The binder covers a mostly helical face of GatB/YqeY from Candidatus Saccharibacteria, where charged side chains surround small nonpolar patches. It is a 70-residue minibinder that lays two helices across this surface. The structures are computed, so read every effect on binding as a prediction, not a measurement.

Target sequence: MSALKERIASEMKAALLSGNRFRGDVLRNLKAAILNEEVSLGKREDGLDDAEIEKVVAREVKKRVESADLYRKNDRAELAEPEEQEAEILREFLPEQLSEAEIVAIVEDVVASMDDVSMQKMGQVIGAVKQKVGNAADGALIAKIVKEKLTK

Starting binder: DDDDYEDDDDYSEEERYLREILRIAERNLRRGERFQREFGGNDDPEVQRVVARLYRFYAREYRIVAALLQ

Folding the sequences together gives this model.
């Protein structure tokens, strides 16, 4: 079992024992999402690794954010607030997200380490940056920043 | 000291776990149905796309767990 999966299970149990039912139910829901992904990927026996679990967590956060946005857009703030609270709890299990400035610095470091960097090497640069940051930055944002850097 | 709980049940430990997951999946499906009730009259295509995507995702999750119990 991955360290992240063990942490999620442990924190779920702690929340339920302390009477924090809301947090406990959110983490129980996350455990269910992890099982679904394990089945979908045919990894039920081996389980997901930490990076794969982080992807599940990110997807679960996105669902709550989208739900909250729908509710707020339609004047249902009272229904949006629990979704936002769930998203905040789930974000605890993602690596700390890098700021745009931090990603720019990493891109600059990668570019500086390479000879003759151009748009032809954009994929190579993106790959190297992704290797360094893992799930701490969105791939689309990395690609945007790399493209901006290579076209200046 | 709660050792009699598991021995008195008609279901295996794994089956009880999967049944718990199924209840969670059903609750999430009800969440998707709520979106349809709240936004069914909304003509914005982006709203309809998000609602449909969430509902289909929750329905798929439910079917996956339900199949494991069969």
């Amino acid at each position: 079992m991955s360290a992240l999966k063990e942490r999620i299970a442990s924190e779920m149990k702690a929340a339920l024992l302390s009477g924090n039912r809301f947090r406990g139910d959110v983490l129980r829901n996350l455990k269910a999402a992890i099982l679904n992904e394990e089945v979908s990927l045919g990894k039920r026996e081996d389980g997901l690794d930490d990076a794969e679990i982080e992807k599940v967590v990110a997807r679960e956060v996105k669902k709550r954010v989208e739900s909250a946005d729908l509710y707020r857009k339609n004047d249902r703030a009272e229904l949006a607030e629990p979704e936002e609270q769930e998203a905040e709890i789930l974000r605890e299990f993602l690596p700390e997200q890098l700021s745009e400035a931090e990603i720019v610095a990493i891109v600059e470091d990668v570019v500086a380490s390479m000879d003759d960097v151009s748009m032809q090497k954009m994929g190579q640069v993106i790959g190297a940056v992704k290797q360094k940051v893992g799930n701490a930055a969105d791939g689309a944002l990395i690609a945007k920043i790399v493209k901006e850097k290579l076209t200046k | 000291d709660d050792d009699d709980y598991e021995d008195d049940d008609d279901y295996s430990e794994e089956e009880r776990y999967l049944r718990e997951i199924l209840r969670i999946a059903e609750r999430n499906l009800r969440r998707g149905e709520r979106f349809q009730r709240e936004f069914g009259g909304n003509d914005d295509p982006e709203v309809q796309r998000v609602v449909a995507r969430l509902y289909r995702f929750y329905a798929r999750e439910y079917r996956i767990v339900a199949a494991l119990l069969q």

Each step mutates the incumbent, the best design so far, and is compared with it. Residues belong to the binder unless identified as the target's.

## Step 1: Charged side chains

What do E20Y, R34S and R60I do together?

They are expected to reduce affinity. On helix 1, Y20 trades a salt bridge with target R28 for a hydrogen bond, and S34 loses the packing against target L79. On helix 2, I60 cannot hydrogen-bond to target S40. Any of these losses could contribute.

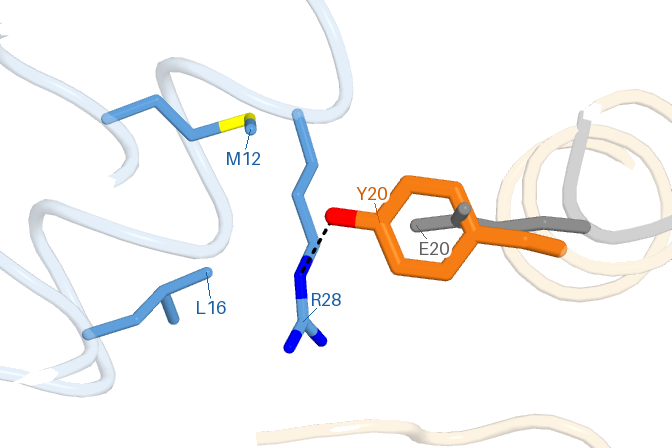
E20Y near target M12, L16 and R28, with the old side chain gray, the new one orange and target residues blue. Here and below, any dashes link polar atoms that lie close in one sampled model; a bond that most other predictions lack is treated as absent in the text.

## Step 2: Interface margins

How does the binder fare with Y17E and A66R?

It is predicted to bind worse. Y17 only grazes target K31 and L35, whereas E17 forms a salt bridge with that lysine. Position 66 has no lasting contact either way. The contacts do not explain the decline.

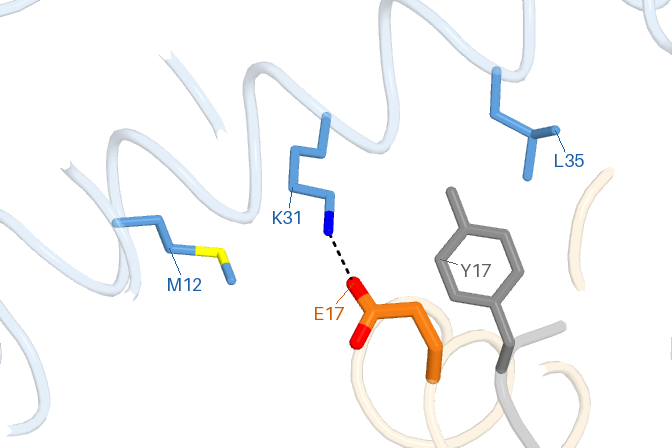
Y17E beside target M12, K31 and L35.

## Step 3: Aromatic rings

What follows from F35W, F57Y and I64V?

The model makes this variant less likely to bind. W35 keeps its packing on target S67 and Y71 and hydrogen-bonds to the latter. Y57 adds hydrogen bonds to target R59 and E60, while V64 preserves the old contacts. However, R31 loses its salt bridge to target E86, and tryptophan may be too bulky here.

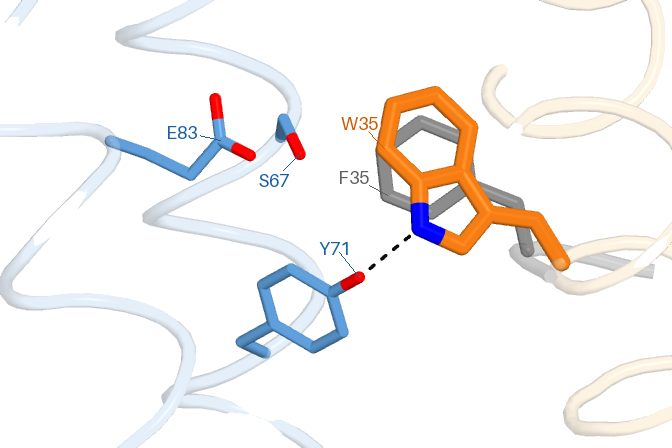
F35W with target S67, Y71 and E83.

## Step 4: Both helices

And if I64V comes with F35D and V65M?

This set is expected to enhance affinity, and becomes the incumbent. D35 gives up packing on target S67 but hydrogen-bonds to target Y71. V64 still meets target N36 and V39. Where V65 barely reached, the longer M65 packs against target L35 and N36, plausibly improving the fit, though no mutation is isolated.

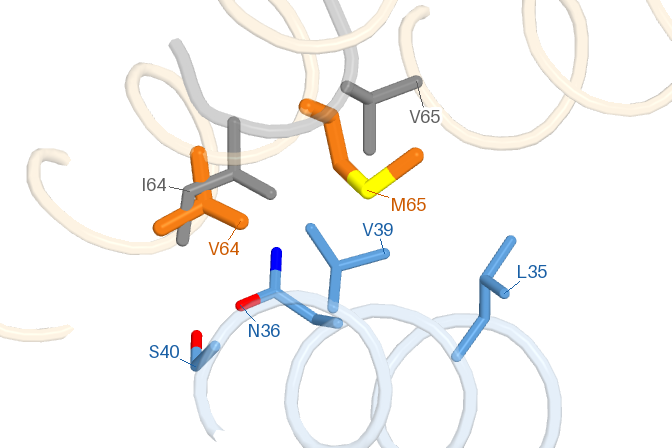
I64V and V65M beside target L35, N36, V39 and S40.

## Step 5: Amides

What is the effect of N28Q and L54N?

Predicted binding is worse. The longer Q28 loses the hydrogen bond to target N29, suggesting that reach matters. N54 hydrogen-bonds to target S67 but gives up leucine's packing there and on target K63. E61 also loses its salt bridge to that lysine.

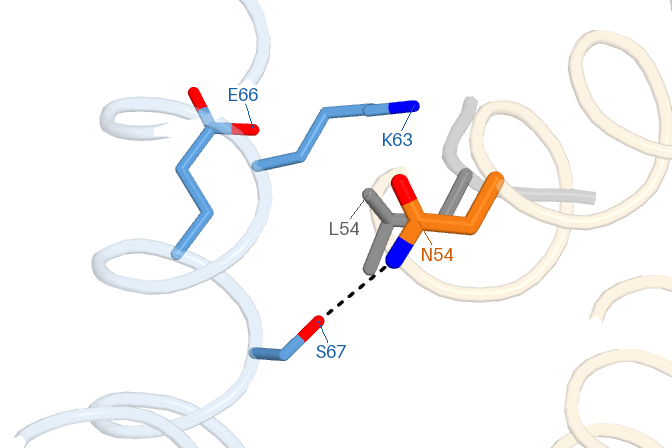
L54N among target K63, E66 and S67.

## Step 6: Three contact sites

How do L18Q, D35A and V47A compare with the incumbent?

They leave the binder less likely to bind, by the model. Q18 no longer packs on target R44, A35 loses the hydrogen bond to target Y71, and A47 scarcely reaches target L70. The interface probably suffers from thinning in several places at once.

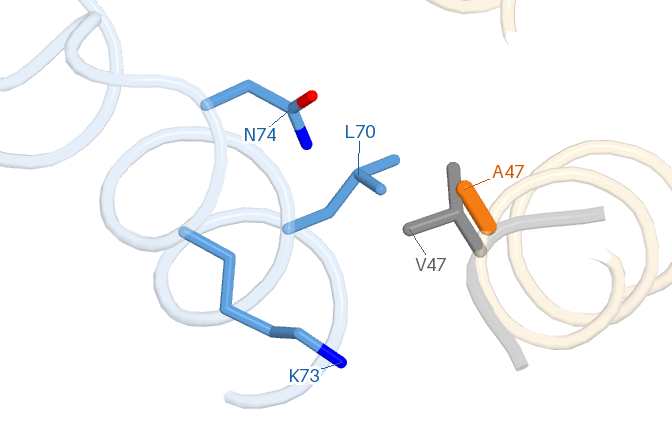
V47A near target L70, K73 and N74.

## Step 7: The central face

What happens with I21A, F57Y and E61Q?

The design is predicted to bind better, and all three are carried forward. A21 keeps contact with target A32, while L18 takes over the packing on target L35. Y57 hydrogen-bonds to target R59 and E60. Q61 sacrifices a salt bridge with target K63 but removes a negative charge near target E60. That acidic neighbor may suit uncharged polar partners, although F57Y was also in the unsuccessful step 3.

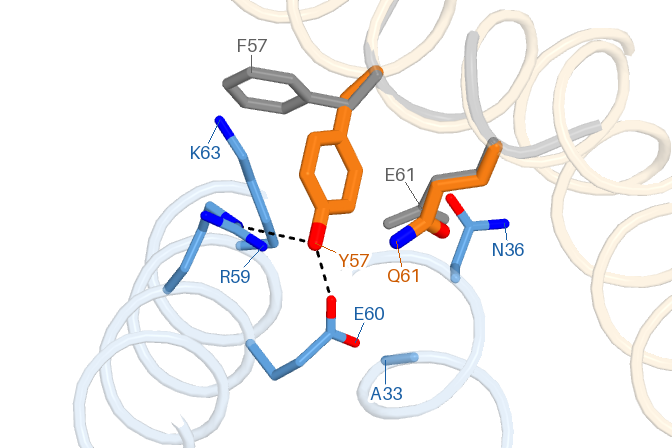
E61Q and F57Y with target A33, N36, R59, E60 and K63.

## Step 8: The loop and helix 2

Do D43A and V50I shift the prediction?

Expected affinity is about the same, so the incumbent stays. Loop position 43 makes no stable contact before or after. I50 keeps touching target E66 but leaves target L70, which D35 now meets, perhaps compensating.

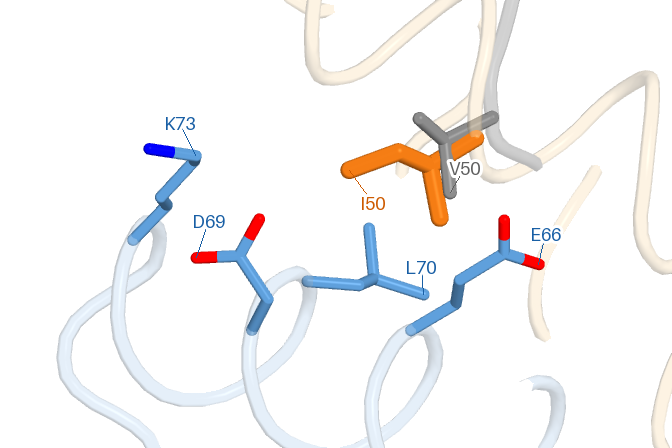
V50I beside target E66, D69, L70 and K73.

## Step 9: Early helix 1

What about E14S and L18I?

Predicted binding is essentially unchanged, and neither is kept. S14 replaces the salt bridge to target R44 with a hydrogen bond, and I18 only brushes target L35 and R44, where leucine packed. This edge appears tolerant.

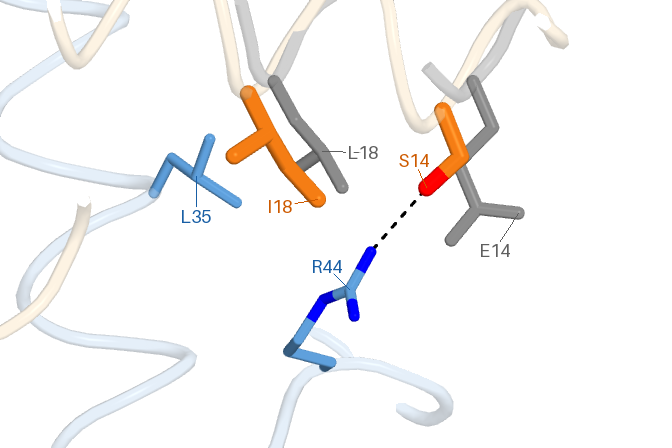
L18I and E14S near target L35 and R44.

## Step 10: Around the loop

Where do R31W, D44E and E46D lead?

They are expected to reduce affinity sharply. R31, on helix 1, forms a salt bridge with target E83, but W31 finds no steady partner. The shorter D46 loses a salt bridge with target K73, and E44 makes no lasting contact. Losing both ion pairs is a plausible cause.

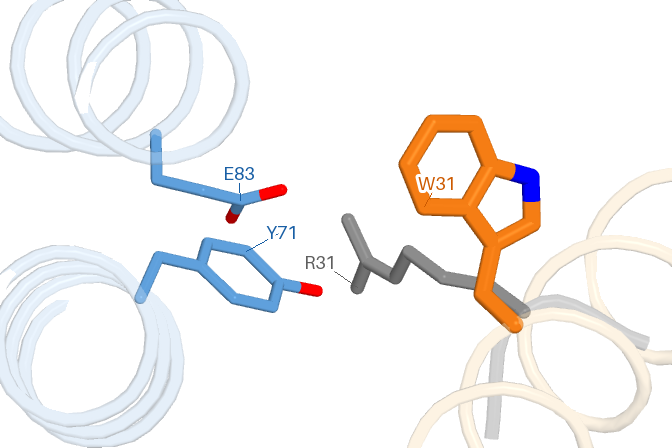
R31W near target Y71 and E83.

## Step 11: Two aspartates

How does D35I paired with D43A turn out?

The pair is more likely to bind, by the model, and becomes the incumbent. I35 exchanges the hydrogen bond to target Y71 for nonpolar packing on target S67 and Y71. R31 regains its salt bridge to target E86. A43 remains out of contact and was in the neutral step 8, so I35 is the likelier contributor.

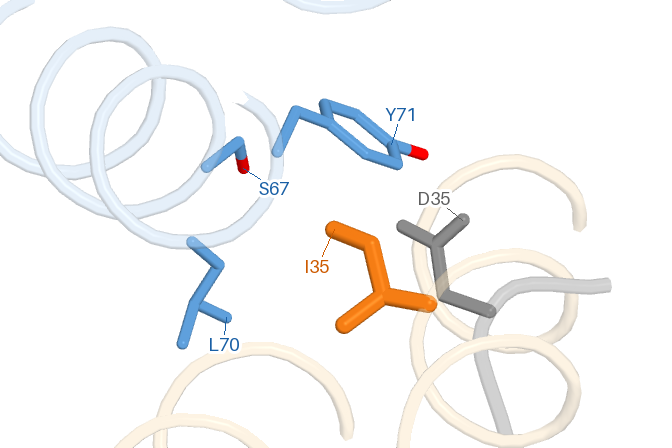
D35I among target S67, L70 and Y71.

## Step 12: Late helix 2

What comes of Q61N and A67R?

The model predicts comparable binding, and the incumbent remains. N61 retains the packing and backbone hydrogen bond with target N36, though it drops the hydrogen bond to target E60, which may be dispensable. Position 67 stays off the interface.

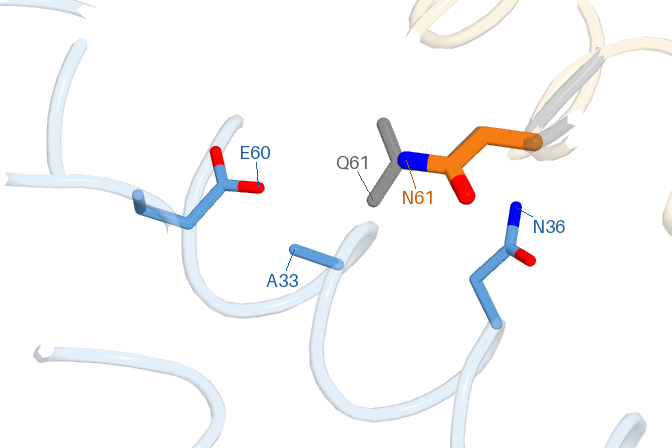
Q61N with target A33, N36 and E60.

## Step 13: Along helix 2

How do L54I, Y58R and Q61M perform?

This variant is predicted to bind far worse. I54 loses leucine's packing on target K63 and E66. R58 replaces a lightly touching tyrosine with a positive charge beside target K63, suggesting repulsion. M61 gains packing on target A32 and A33 but cannot keep the hydrogen bond to target E60.

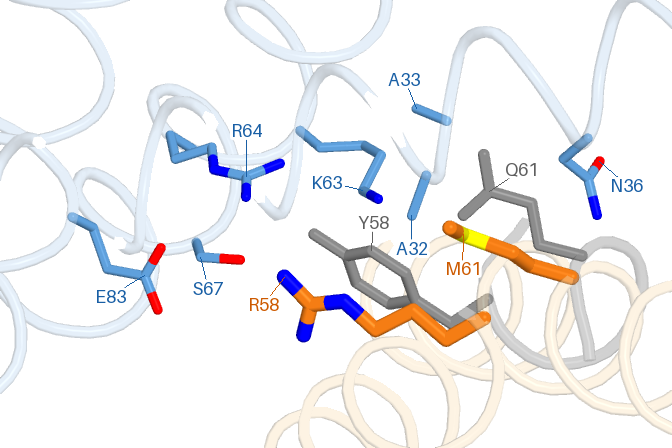
Q61M and Y58R with target A32, A33, N36, K63, R64, S67 and E83.

## Step 14: Another setting for isoleucine

What if L54I accompanies A21G and R53L?

Little change in affinity is expected, and none is retained. G21 loosens contact with target A32. L53 loses both a salt bridge to target E66 and a like-charge encounter with target K63, which may cancel. I54 packs on target E66 and S67, and its tolerance here points toward Y58R or Q61M as the trouble in step 13.

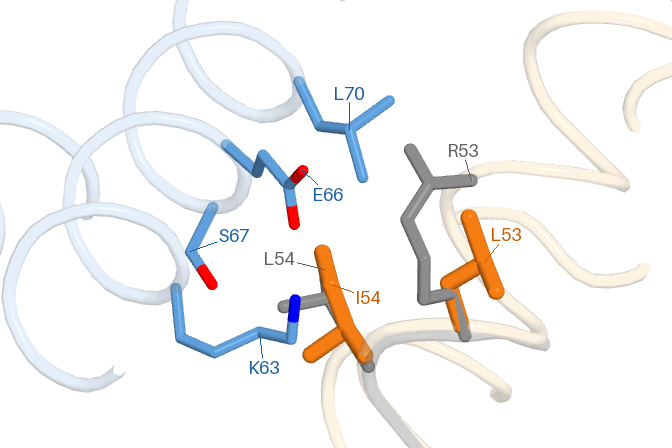
L54I and R53L near target K63, E66, S67 and L70.

## Step 15: Side-chain size

What do L54Y, Q61S and L68A bring?

The model expects them to reduce affinity. Y54 keeps packing on target K63 and shifts from target E66 to S67. S61 holds the backbone hydrogen bond with target N36 but loses the packing there and the bond to target E60. A68 hardly reaches target V39. The smaller side chains may leave this end underfilled.

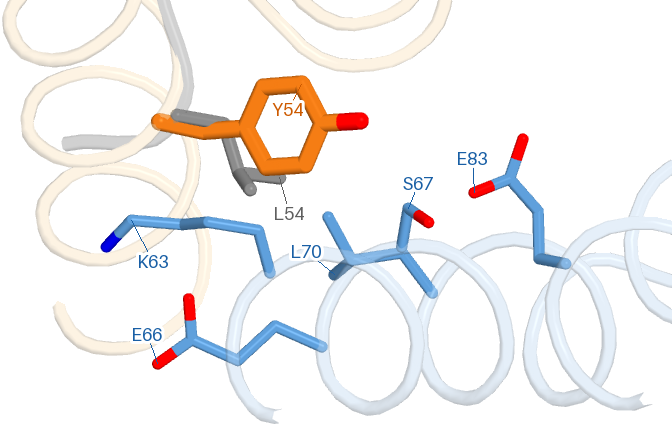
L54Y among target K63, E66, S67, L70 and E83.

## Step 16: Leucine and glutamates

How does the design respond to I35L, Q61E and L68E?

It is predicted to bind about as well, so the incumbent stands. L35 still packs on target Y71, and E68 still meets target V39. E61 restores both the salt bridge to target K63 and the like charge near target E60, which cautions against crediting step 7 to charge removal alone.

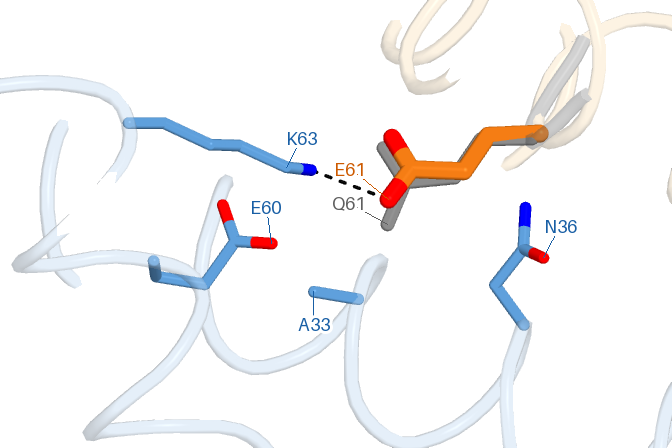
Q61E beside target A33, N36, E60 and K63.

## The resulting design

The best design comes from step 11 and carries I21A, F35I, D43A, F57Y, E61Q, I64V and V65M. It is predicted to bind far better than the start, with a confidently modeled interface.

Final binder: DDDDYEDDDDYSEEERYLREALRIAERNLRRGERIQREFGGNADPEVQRVVARLYRYYARQYRVMAALLQ

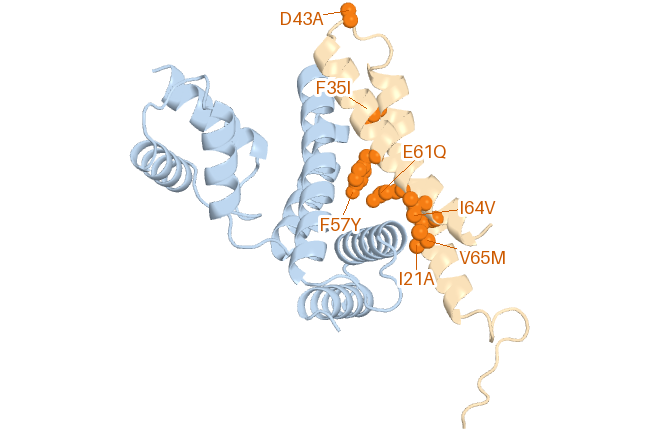
The final complex, with the target pale blue, the binder pale orange and side chains that differ from the start as orange spheres.

## What this target wants

The predictions favor nonpolar packing at both ends of the interface, though mutations were always tested in groups. At one end, a medium aliphatic side chain at 35 meets target Y71, while F39 and V47 cover target L70. At the other, V64, M65 and a long side chain at 68 cover target N36 and V39.

Between and around these patches, they favor matched polar partners: E20 for target R28, N28 for target N29, and R31 for target E83 and E86. Helix 2 suits leucine or isoleucine at 54, tyrosine at 57, and an amide or glutamate at 61 against target N36.

The predictions disfavor combinations that remove R31's salt bridges, place arginine at 58 beside target K63, or trim the packing side chains at 47 and 68. An added hydrogen bond or salt bridge does not guarantee better predicted binding.